The target is a BlaI/MecI/CopY family transcriptional regulator from Gemmiger formicilis: MENTRPFHITKAEDQIMNILWSVKEPLSQQQIVMVASDSGEMTFKERSIFTLLNGLMDKGMVQEAGFVRSGKTYARTFQPTMTRPEWYANAVYNSLDGKEANEFLHILRRLLKEEPTE

The starting binder is a nanobody, numbered sequentially along its chain: EVQLQASGGGLVQAGGSLRLSCAASGSIVSINSVAWYRQSPGKERELVAKSGIDRTYYADSVKGRFTISNDAAKNTVDLQMNSLKPEDTAVYYCNAIMNYKSGGKIYLANVWGQGTQVTVSS

The two are predicted to dock like this:
């Protein structure tokens, strides 16, 4: 059995995931770097993007989603495999026991001031 | 643990159709995405179709001819291939990203099935 901690990511990986979760379309490596750079708080070196994305794909958190034109060539695009709420739900399930998870849900509902049913 | 099995390949004449199936088994919590890849001798493996969170991708070479679809009752994702051409001849692989449960915890897996041969004759 691997000693890997499921649903754990580095700060750099977290920034990449939040970029991918914030858009409604897959992004190329260059597009991800551009968004991170434009934020003014890039947590990874630009040339590390290939390694970081491969790591996220190996973890199953990111997948290839097709191609986009990049100058005279095409670049792979990437998207998340889960929504951000799905990712956090799995992380909570793994980190908390049943009592703690139920208490977590109660606390979260209270913080949201229980939204009306649609 | 989880496994994938691709099936449905075979020999077909140009213009014909085949339906490939990718079946998942094991302690599956959810299937987040399924993809079909193909590889011809002497060529790199290429992405053919992918069903993801909120959209489906098709390679230009198969767009309009191939359709990916789900069968939730059988826990399978199928690739319907119509108007087949000799250049579609390849080994076809399915790949899935899924959550599975082991030892009381949920894990994320990137799983590959064994290939199924598709041969299109003229």
């Amino acid at each position: 059995m691997e000693n890997t901690r499921p649903f754990h990511i580095t700060k750099a990986e977290d920034q990449i995931m939040n970029i991918l979760w914030s858009v409604k379309e897959p992004l190329s490596q260059q597009q991800i770097v551009m968004v991170a750079s434009d934020s003014g708080e890039m947590t990874f070196k630009e040339r590390s993007i290939f390694t970081l994305l491969n790591g996220l794909m190996d973890k199953g958190m990111v997948q290839e989603a097709g191609f986009v034109r990049s100058g005279k060539t095409y670049a792979r695009t990437f998207q998340p495999t889960m929504t951000r709420p799905e990712w956090y739900a799995n992380a909570v399930y793994n980190s908390l026991d049943g009592k703690e998870a139920n208490e977590f849900l109660h606390i979260l509902r209270r913080l949201l001031k229980e939204e009306p049913t649609e | 643990e989880v496994q994938l099995q691709a099936s449905g390949g075979g020999l077909v004449q140009a213009g014909g159709s085949l339906r490939l199936s990718c079946a998942a088994s094991g302690s599956i919590v959810s299937i987040n995405s399924v993809a079909w890849y193909r590889q011809s001798p002497g060529k790199e493996r290429e992405l053919v179709a992918k069903s993801g969170i909120d959209r489906t991708y098709y390679a230009d070479s198969v767009k309009g001819r191939f359709t990916i679809s789900n069968d939730a009752a059988k826990n399978t994702v199928d690739l319907q291939m119509n108007s087949l051409k000799p250049e579609d001849t390849a080994v076809y692989y399915c790949n899935a990203i899924m959550n599975y449960k082991s030892g009381g915890k949920i894990y994320l897996a990137n799983v590959w099935g064994q290939g199924t041969q598709v041969t299109v004759s003229s």

Every structure and outcome here is a model's prediction, and none has been tested experimentally.

Problem: What happens to predicted binding in the I53V variant?

Solution: It likely goes down. In the starting design, I53 in the binder's CDR2 rests against target residues P80, T81, M82 and T83, where a strand runs into a loop. Valine is similarly branched but one carbon shorter, and the variant has no reliable modelled pose. Isoleucine's extra reach may be needed to cover this stretch. The starting design remains the current lead.

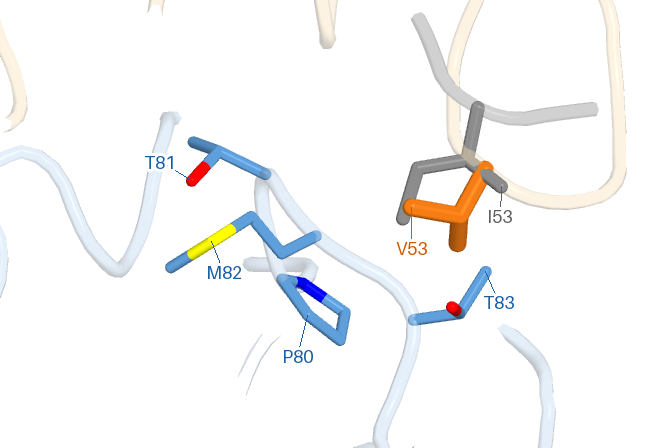
I53V near target P80 to T83, with the old side chain gray, the new one orange and target residues blue. Here and below, any dashes link polar atoms that lie close in one sampled model; the description keeps to bonds found in a majority of the models.

Problem: Label the L108W variant as gain, loss, or neutral with respect to predicted binding.

Solution: Loss. The binder's L108, in CDR3, lies against the target's G60, M61 and M82. With tryptophan there, the model cannot place the binder with confidence. Both side chains are hydrophobic, so the broad, rigid ring may simply be a poor fit for this surface. L108 stays.

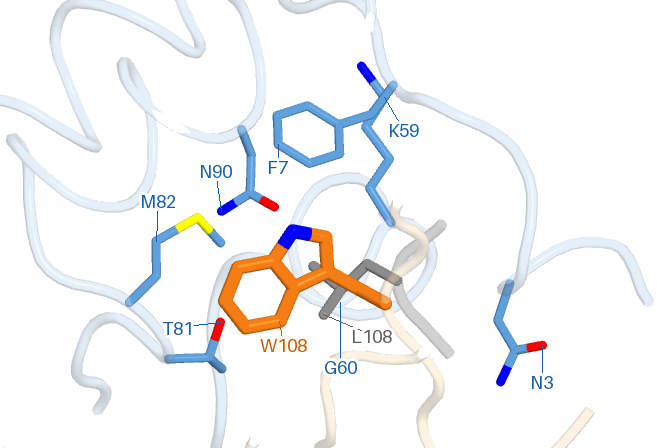
L108W with target F7, G60, T81 and M82.

Problem: Would you keep the N32Q variant or drop it?

Solution: Drop it; predicted binding suffers. N32, in the binder's CDR1, touches target T81. Glutamine carries the same amide one carbon farther out, and the pose becomes uncertain. That suggests the length of this side chain matters.

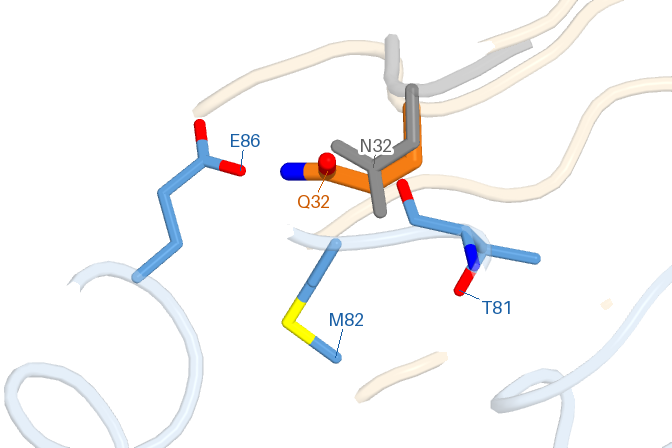
N32Q with target T81, M82 and E86.

Problem: What happens to predicted binding in the N99L variant?

Solution: It likely goes up. In CDR3, the binder's N99 only grazes target F7, M82 and N90. Leucine grazes those and E86 too, so direct contacts explain little, though a nonpolar side chain plausibly suits the neighboring phenylalanine and methionine.

Elsewhere, binder N32 trades its packing on target T81 for hydrogen bonds to the T81 backbone and to E86, while binder I106 eases off target N90. The N99L variant becomes the current lead.

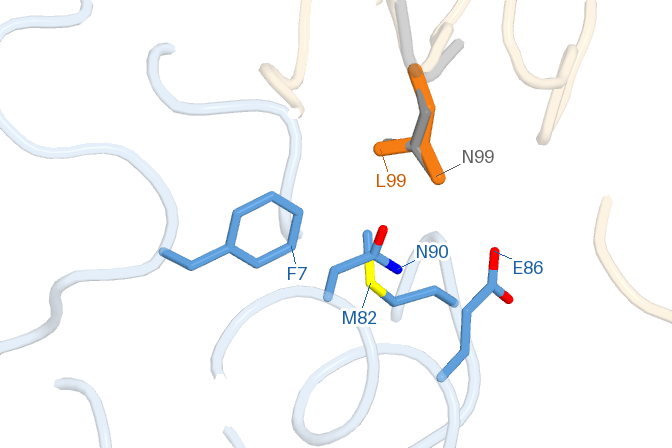
N99L with target F7, M82, E86 and N90.

Problem: Label the I106H/Y107F variant as gain, loss, or neutral with respect to predicted binding.

Solution: Loss, and a large one. In the binder's CDR3, I106 nestles against target F7 and Y93 and makes a backbone hydrogen bond to N94, while Y107 touches target N3 and P6. The variant yields no convincing pose. A more polar histidine could suit those aromatic neighbors poorly, but Y107F also removes a hydroxyl, and this trial cannot separate the two. Neither is kept.

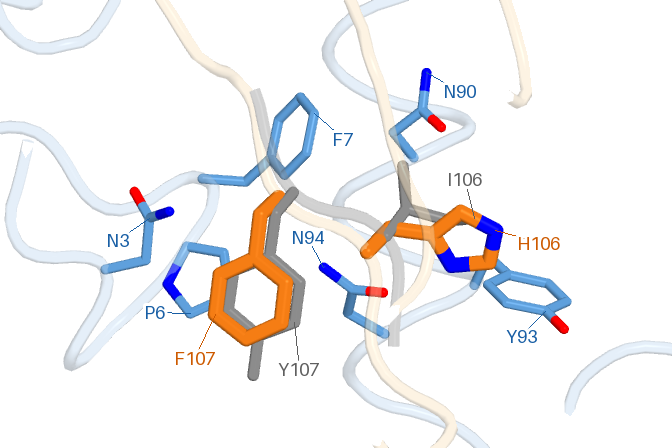
I106H/Y107F laid onto the earlier design's pose, with target P6, F7, Y93 and N94.

Problem: Would you keep the Y100S/K105H variant or drop it?

Solution: Drop it; predicted binding suffers badly. Both positions are in the binder's CDR3. Y100 has no consistent contact with the target, whereas K105 lies along target N94, in a helix, and hydrogen bonds to its backbone. The variant cannot be placed reliably. Histidine may lack lysine's reach, or the tyrosine may help shape the loop; either change could be responsible.

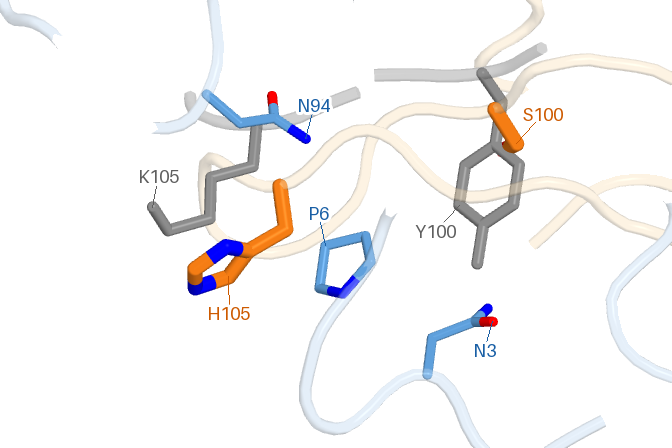
Y100S/K105H laid onto the earlier design's pose, with target N3, P6 and N94.

Problem: What happens to predicted binding when Y107F is made alone?

Solution: It likely stays put. The binder's ring still sits against target P6 and gives up only the contact with N3, so the hydroxyl seems dispensable. This points to I106H as the main trouble in the earlier pair. With nothing gained, the current lead keeps Y107.

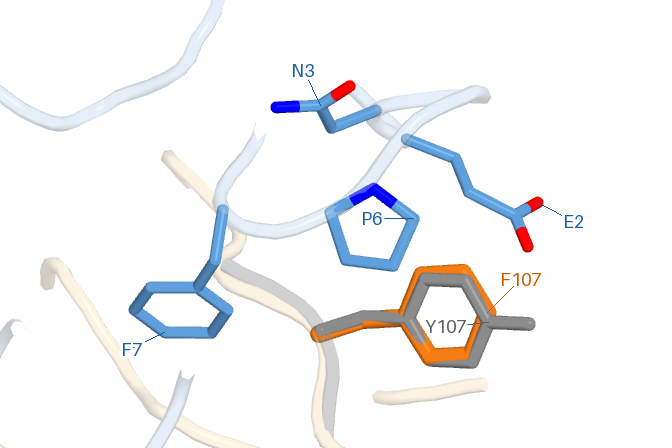
Y107F with target N3, P6 and F7.

Problem: Label the N32Q/L99P variant as gain, loss, or neutral with respect to predicted binding.

Solution: A large loss. In the current lead, binder N32 hydrogen bonds to target E86 and the T81 backbone, and binder L99 brushes target F7, M82, E86 and N90. No trustworthy pose emerges for the variant. N32Q was already unfavorable in the starting design, and proline could distort CDR3 by restricting its backbone, but the share due to each is unknown. Both are discarded.

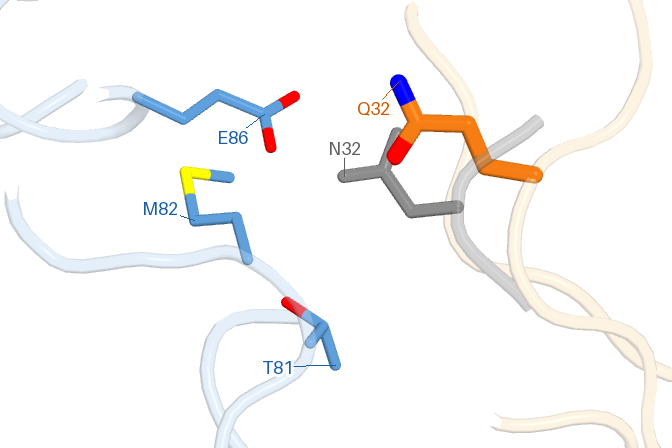
N32Q laid onto the earlier design's pose, with target T81, M82 and E86.

Problem: Would you keep the L108D variant or drop it?

Solution: Drop it; predicted binding falls sharply. Aspartate brings a negative charge to where the binder's leucine meets target G60, M61 and M82, and the model finds no dependable pose. Shielding a charge from water is costly without a partner for it. Taken with L108W, this suggests the spot wants a nonpolar side chain of moderate size.

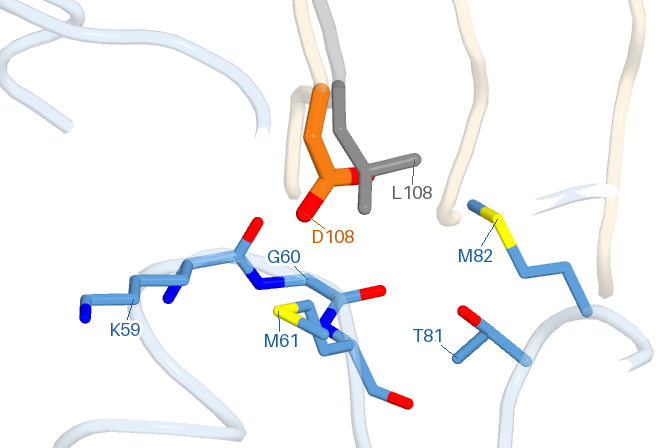
L108D laid onto the earlier design's pose, with target G60, M61 and M82.

Problem: What happens to predicted binding in the K50R variant?

Solution: It likely goes up a lot. K50, in the binder's CDR2, lies against Q63 on a target strand and hydrogen bonds to the E64 backbone. Arginine preserves both interactions and adds a hydrogen bond to Q63. Its broad guanidinium tip can donate hydrogen bonds in several directions, which probably helps it engage both residues. K50R joins N99L in the current lead.

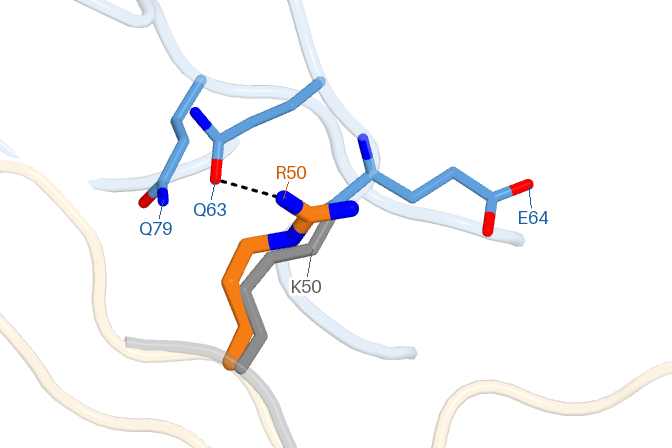
K50R with target Q63, E64 and Q79.

Problem: Label the I97S variant as gain, loss, or neutral with respect to predicted binding.

Solution: Loss, by a wide margin. The binder's I97, in CDR3, presses against target G60 and T81. Serine still touches T81 and forms a hydrogen bond to the G60 backbone. However, binder N32 loses its hydrogen bonds to target T81 and E86, and binder I53 slips off target T83. Isoleucine's bulk seems to support the surrounding interface in a way the new bond cannot. I97 stays.

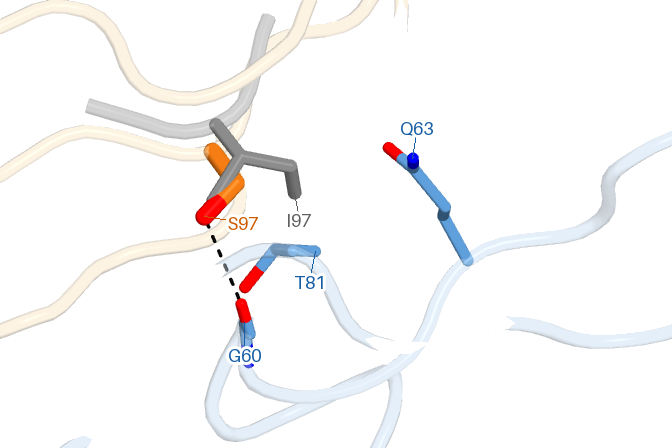
I97S with target G60, Q63 and T81.

Problem: Would you keep the S33G/R55K variant or drop it?

Solution: Keep it; predicted binding improves. In the binder's CDR1, S33 hydrogen bonds to target Q63, and glycine does so through its backbone. In CDR2, R55 touches target P26 and hydrogen bonds to the K24 backbone, whereas lysine forms a salt bridge with E25 in the same loop.

The surroundings shift too. Binder S51 gains a backbone hydrogen bond to target Q79, binder D54 meets target K24, and binder I53 moves from target T81 to P80. Binder N32 and R50 lose their hydrogen bonds to target E86 and Q63, respectively. Glycine may allow a closer approach and the charge pair may help, but neither change is tried alone. Both enter the current lead.

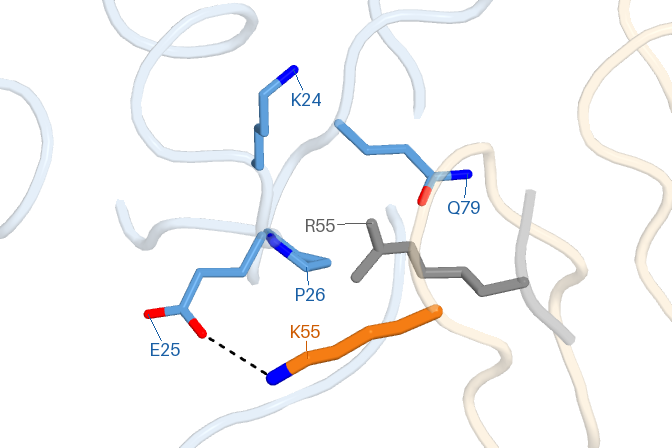
R55K with target K24, E25 and P26.

Problem: What happens to predicted binding in the I106Y variant?

Solution: It likely goes down steeply. Tyrosine puts a large ring where the binder's isoleucine fits against target F7 and Y93, and the pose is no longer well defined. A misfit could also disturb this position's backbone hydrogen bond to target N94. As the histidine variant hinted, the site appears to prefer a compact aliphatic side chain, so I106 stays.

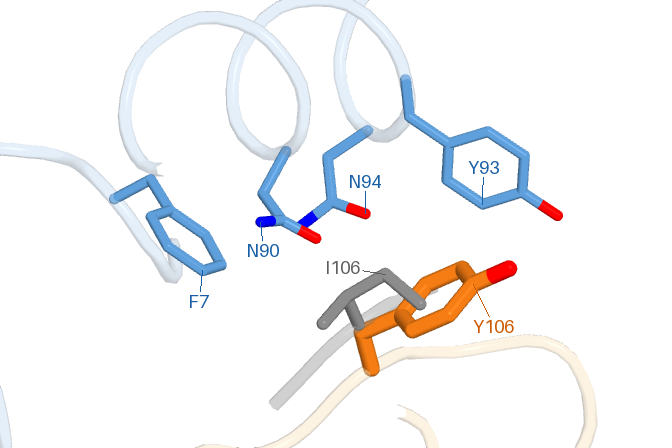
I106Y laid onto the earlier design's pose, with target F7, Y93 and N94.

Problem: Label the R50Y variant as gain, loss, or neutral with respect to predicted binding.

Solution: Loss. The binder's tyrosine spreads over target Q63, E64, A65 and Q79 and hydrogen bonds to Q79. Binder L108 also reaches target M61, and binder N110 bonds to the target's M57 backbone.

But the bond to the target's E64 backbone, which both lysine and arginine make, disappears. So do the backbone bonds from binder G33 and S51 to target Q63 and Q79, and the contact between binder D54 and target K24. These apparently matter more than the added packing. R50 stays.

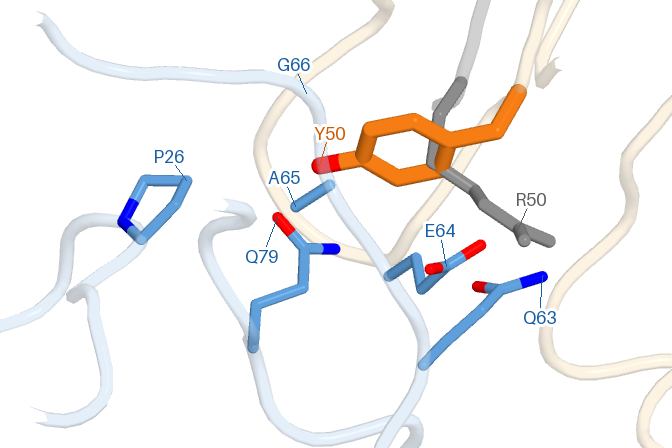
R50Y with target Q63, E64, A65 and Q79.

Problem: Would you keep the K105R variant or drop it?

Solution: Either way; predicted binding hardly shifts. By now the binder's K105 simply leans on target N94, and arginine only skims N94 and P6. Both are long and positively charged, which may be enough at such a loose contact. The current lead retains lysine.

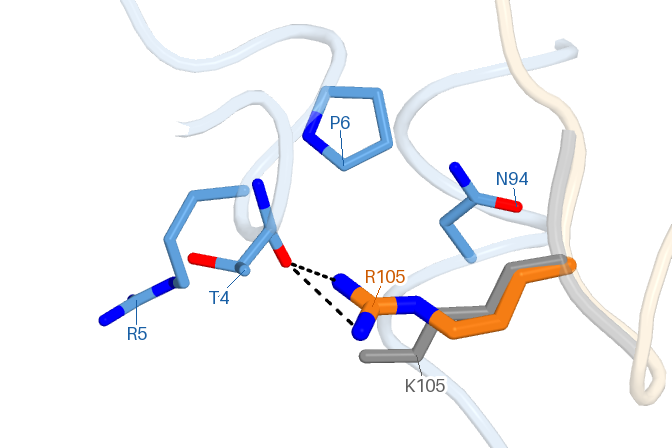
K105R with target P6 and N94.

Problem: What happens to predicted binding in the G33N variant?

Solution: It likely goes down. The binder's asparagine touches target T81 and hydrogen bonds to its backbone, replacing glycine's backbone bond to target Q63. Binder N95 and I97 pick up contacts with Q63, but binder S51 loses its backbone bond to target Q79. A side chain larger than serine may hold the binder away from these strands. G33 stays.

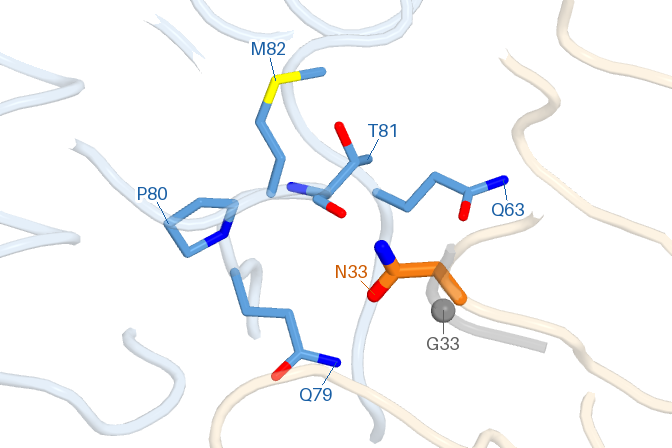
G33N with target Q63, Q79 and T81.

Problem: Label the G52L variant as gain, loss, or neutral with respect to predicted binding.

Solution: A heavy loss. G52, in the binder's CDR2, makes only glancing contact with target Q79. Leucine settles against Q79 and T81, while binder I97 and L108 gain contacts with target Q63 and M61. Yet the backbone bonds from binder G33 and S51 to target Q63 and Q79 break, and binder I53 leaves target T83. The leucine probably acts as a wedge, so G52 stays.

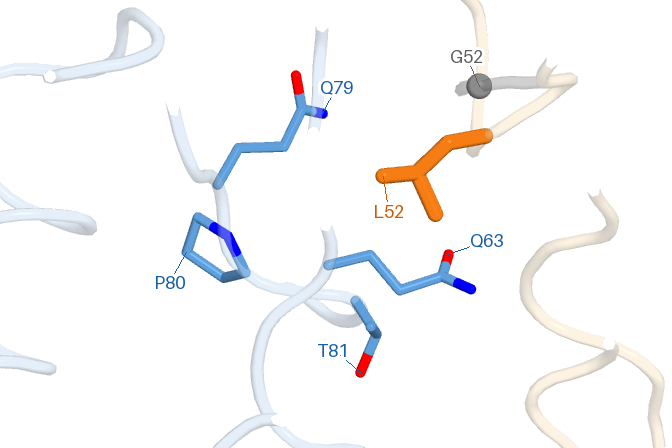
G52L with the old binder laid onto the new pose, beside target Q63, Q79 and T81.

The best design overall is S33G/K50R/R55K/N99L, which has a confidently modelled interface and is predicted to bind far better than the start: EVQLQASGGGLVQAGGSLRLSCAASGSIVSINGVAWYRQSPGKERELVARSGIDKTYYADSVKGRFTISNDAAKNTVDLQMNSLKPEDTAVYYCNAIMLYKSGGKIYLANVWGQGTQVTVSS

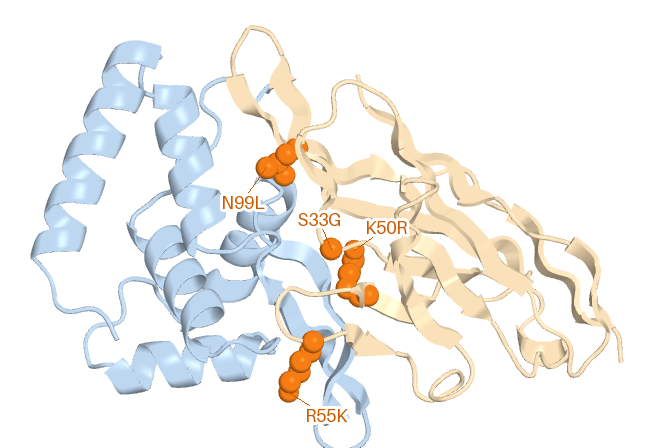
The final complex, with the target pale blue, the binder pale orange and side chains that differ from the start as orange spheres.

So what does this target want from a binder? Along its strands, the predictions favor a close, hydrogen-bonded fit: arginine at binder position 50 to engage target Q63 and E64, and glycines at 33 and 52, which seem to leave room for backbone bonds to target Q63 and Q79. Binder K55 pairs with target E25, though its benefit is seen only together with G33.

Around target F7, G60, P80 to T83 and Y93, the predictions favor medium-sized aliphatic side chains, supplied by the binder's I53, I97, L99, I106 and L108. Binder N32 offers a short amide to the target's T81 backbone. There is more freedom at binder position 105, which accepts lysine or arginine, and at 107, which accepts tyrosine or phenylalanine.

The changes to avoid, according to the model, are shrinking I53 or I97, lengthening N32, putting rings at 106 or 108, and placing a negative charge at 108. Be wary, too, of a ring at 50 or added bulk at 33 and 52, where new contacts come at the cost of the backbone hydrogen bonds that appear to seat the binder.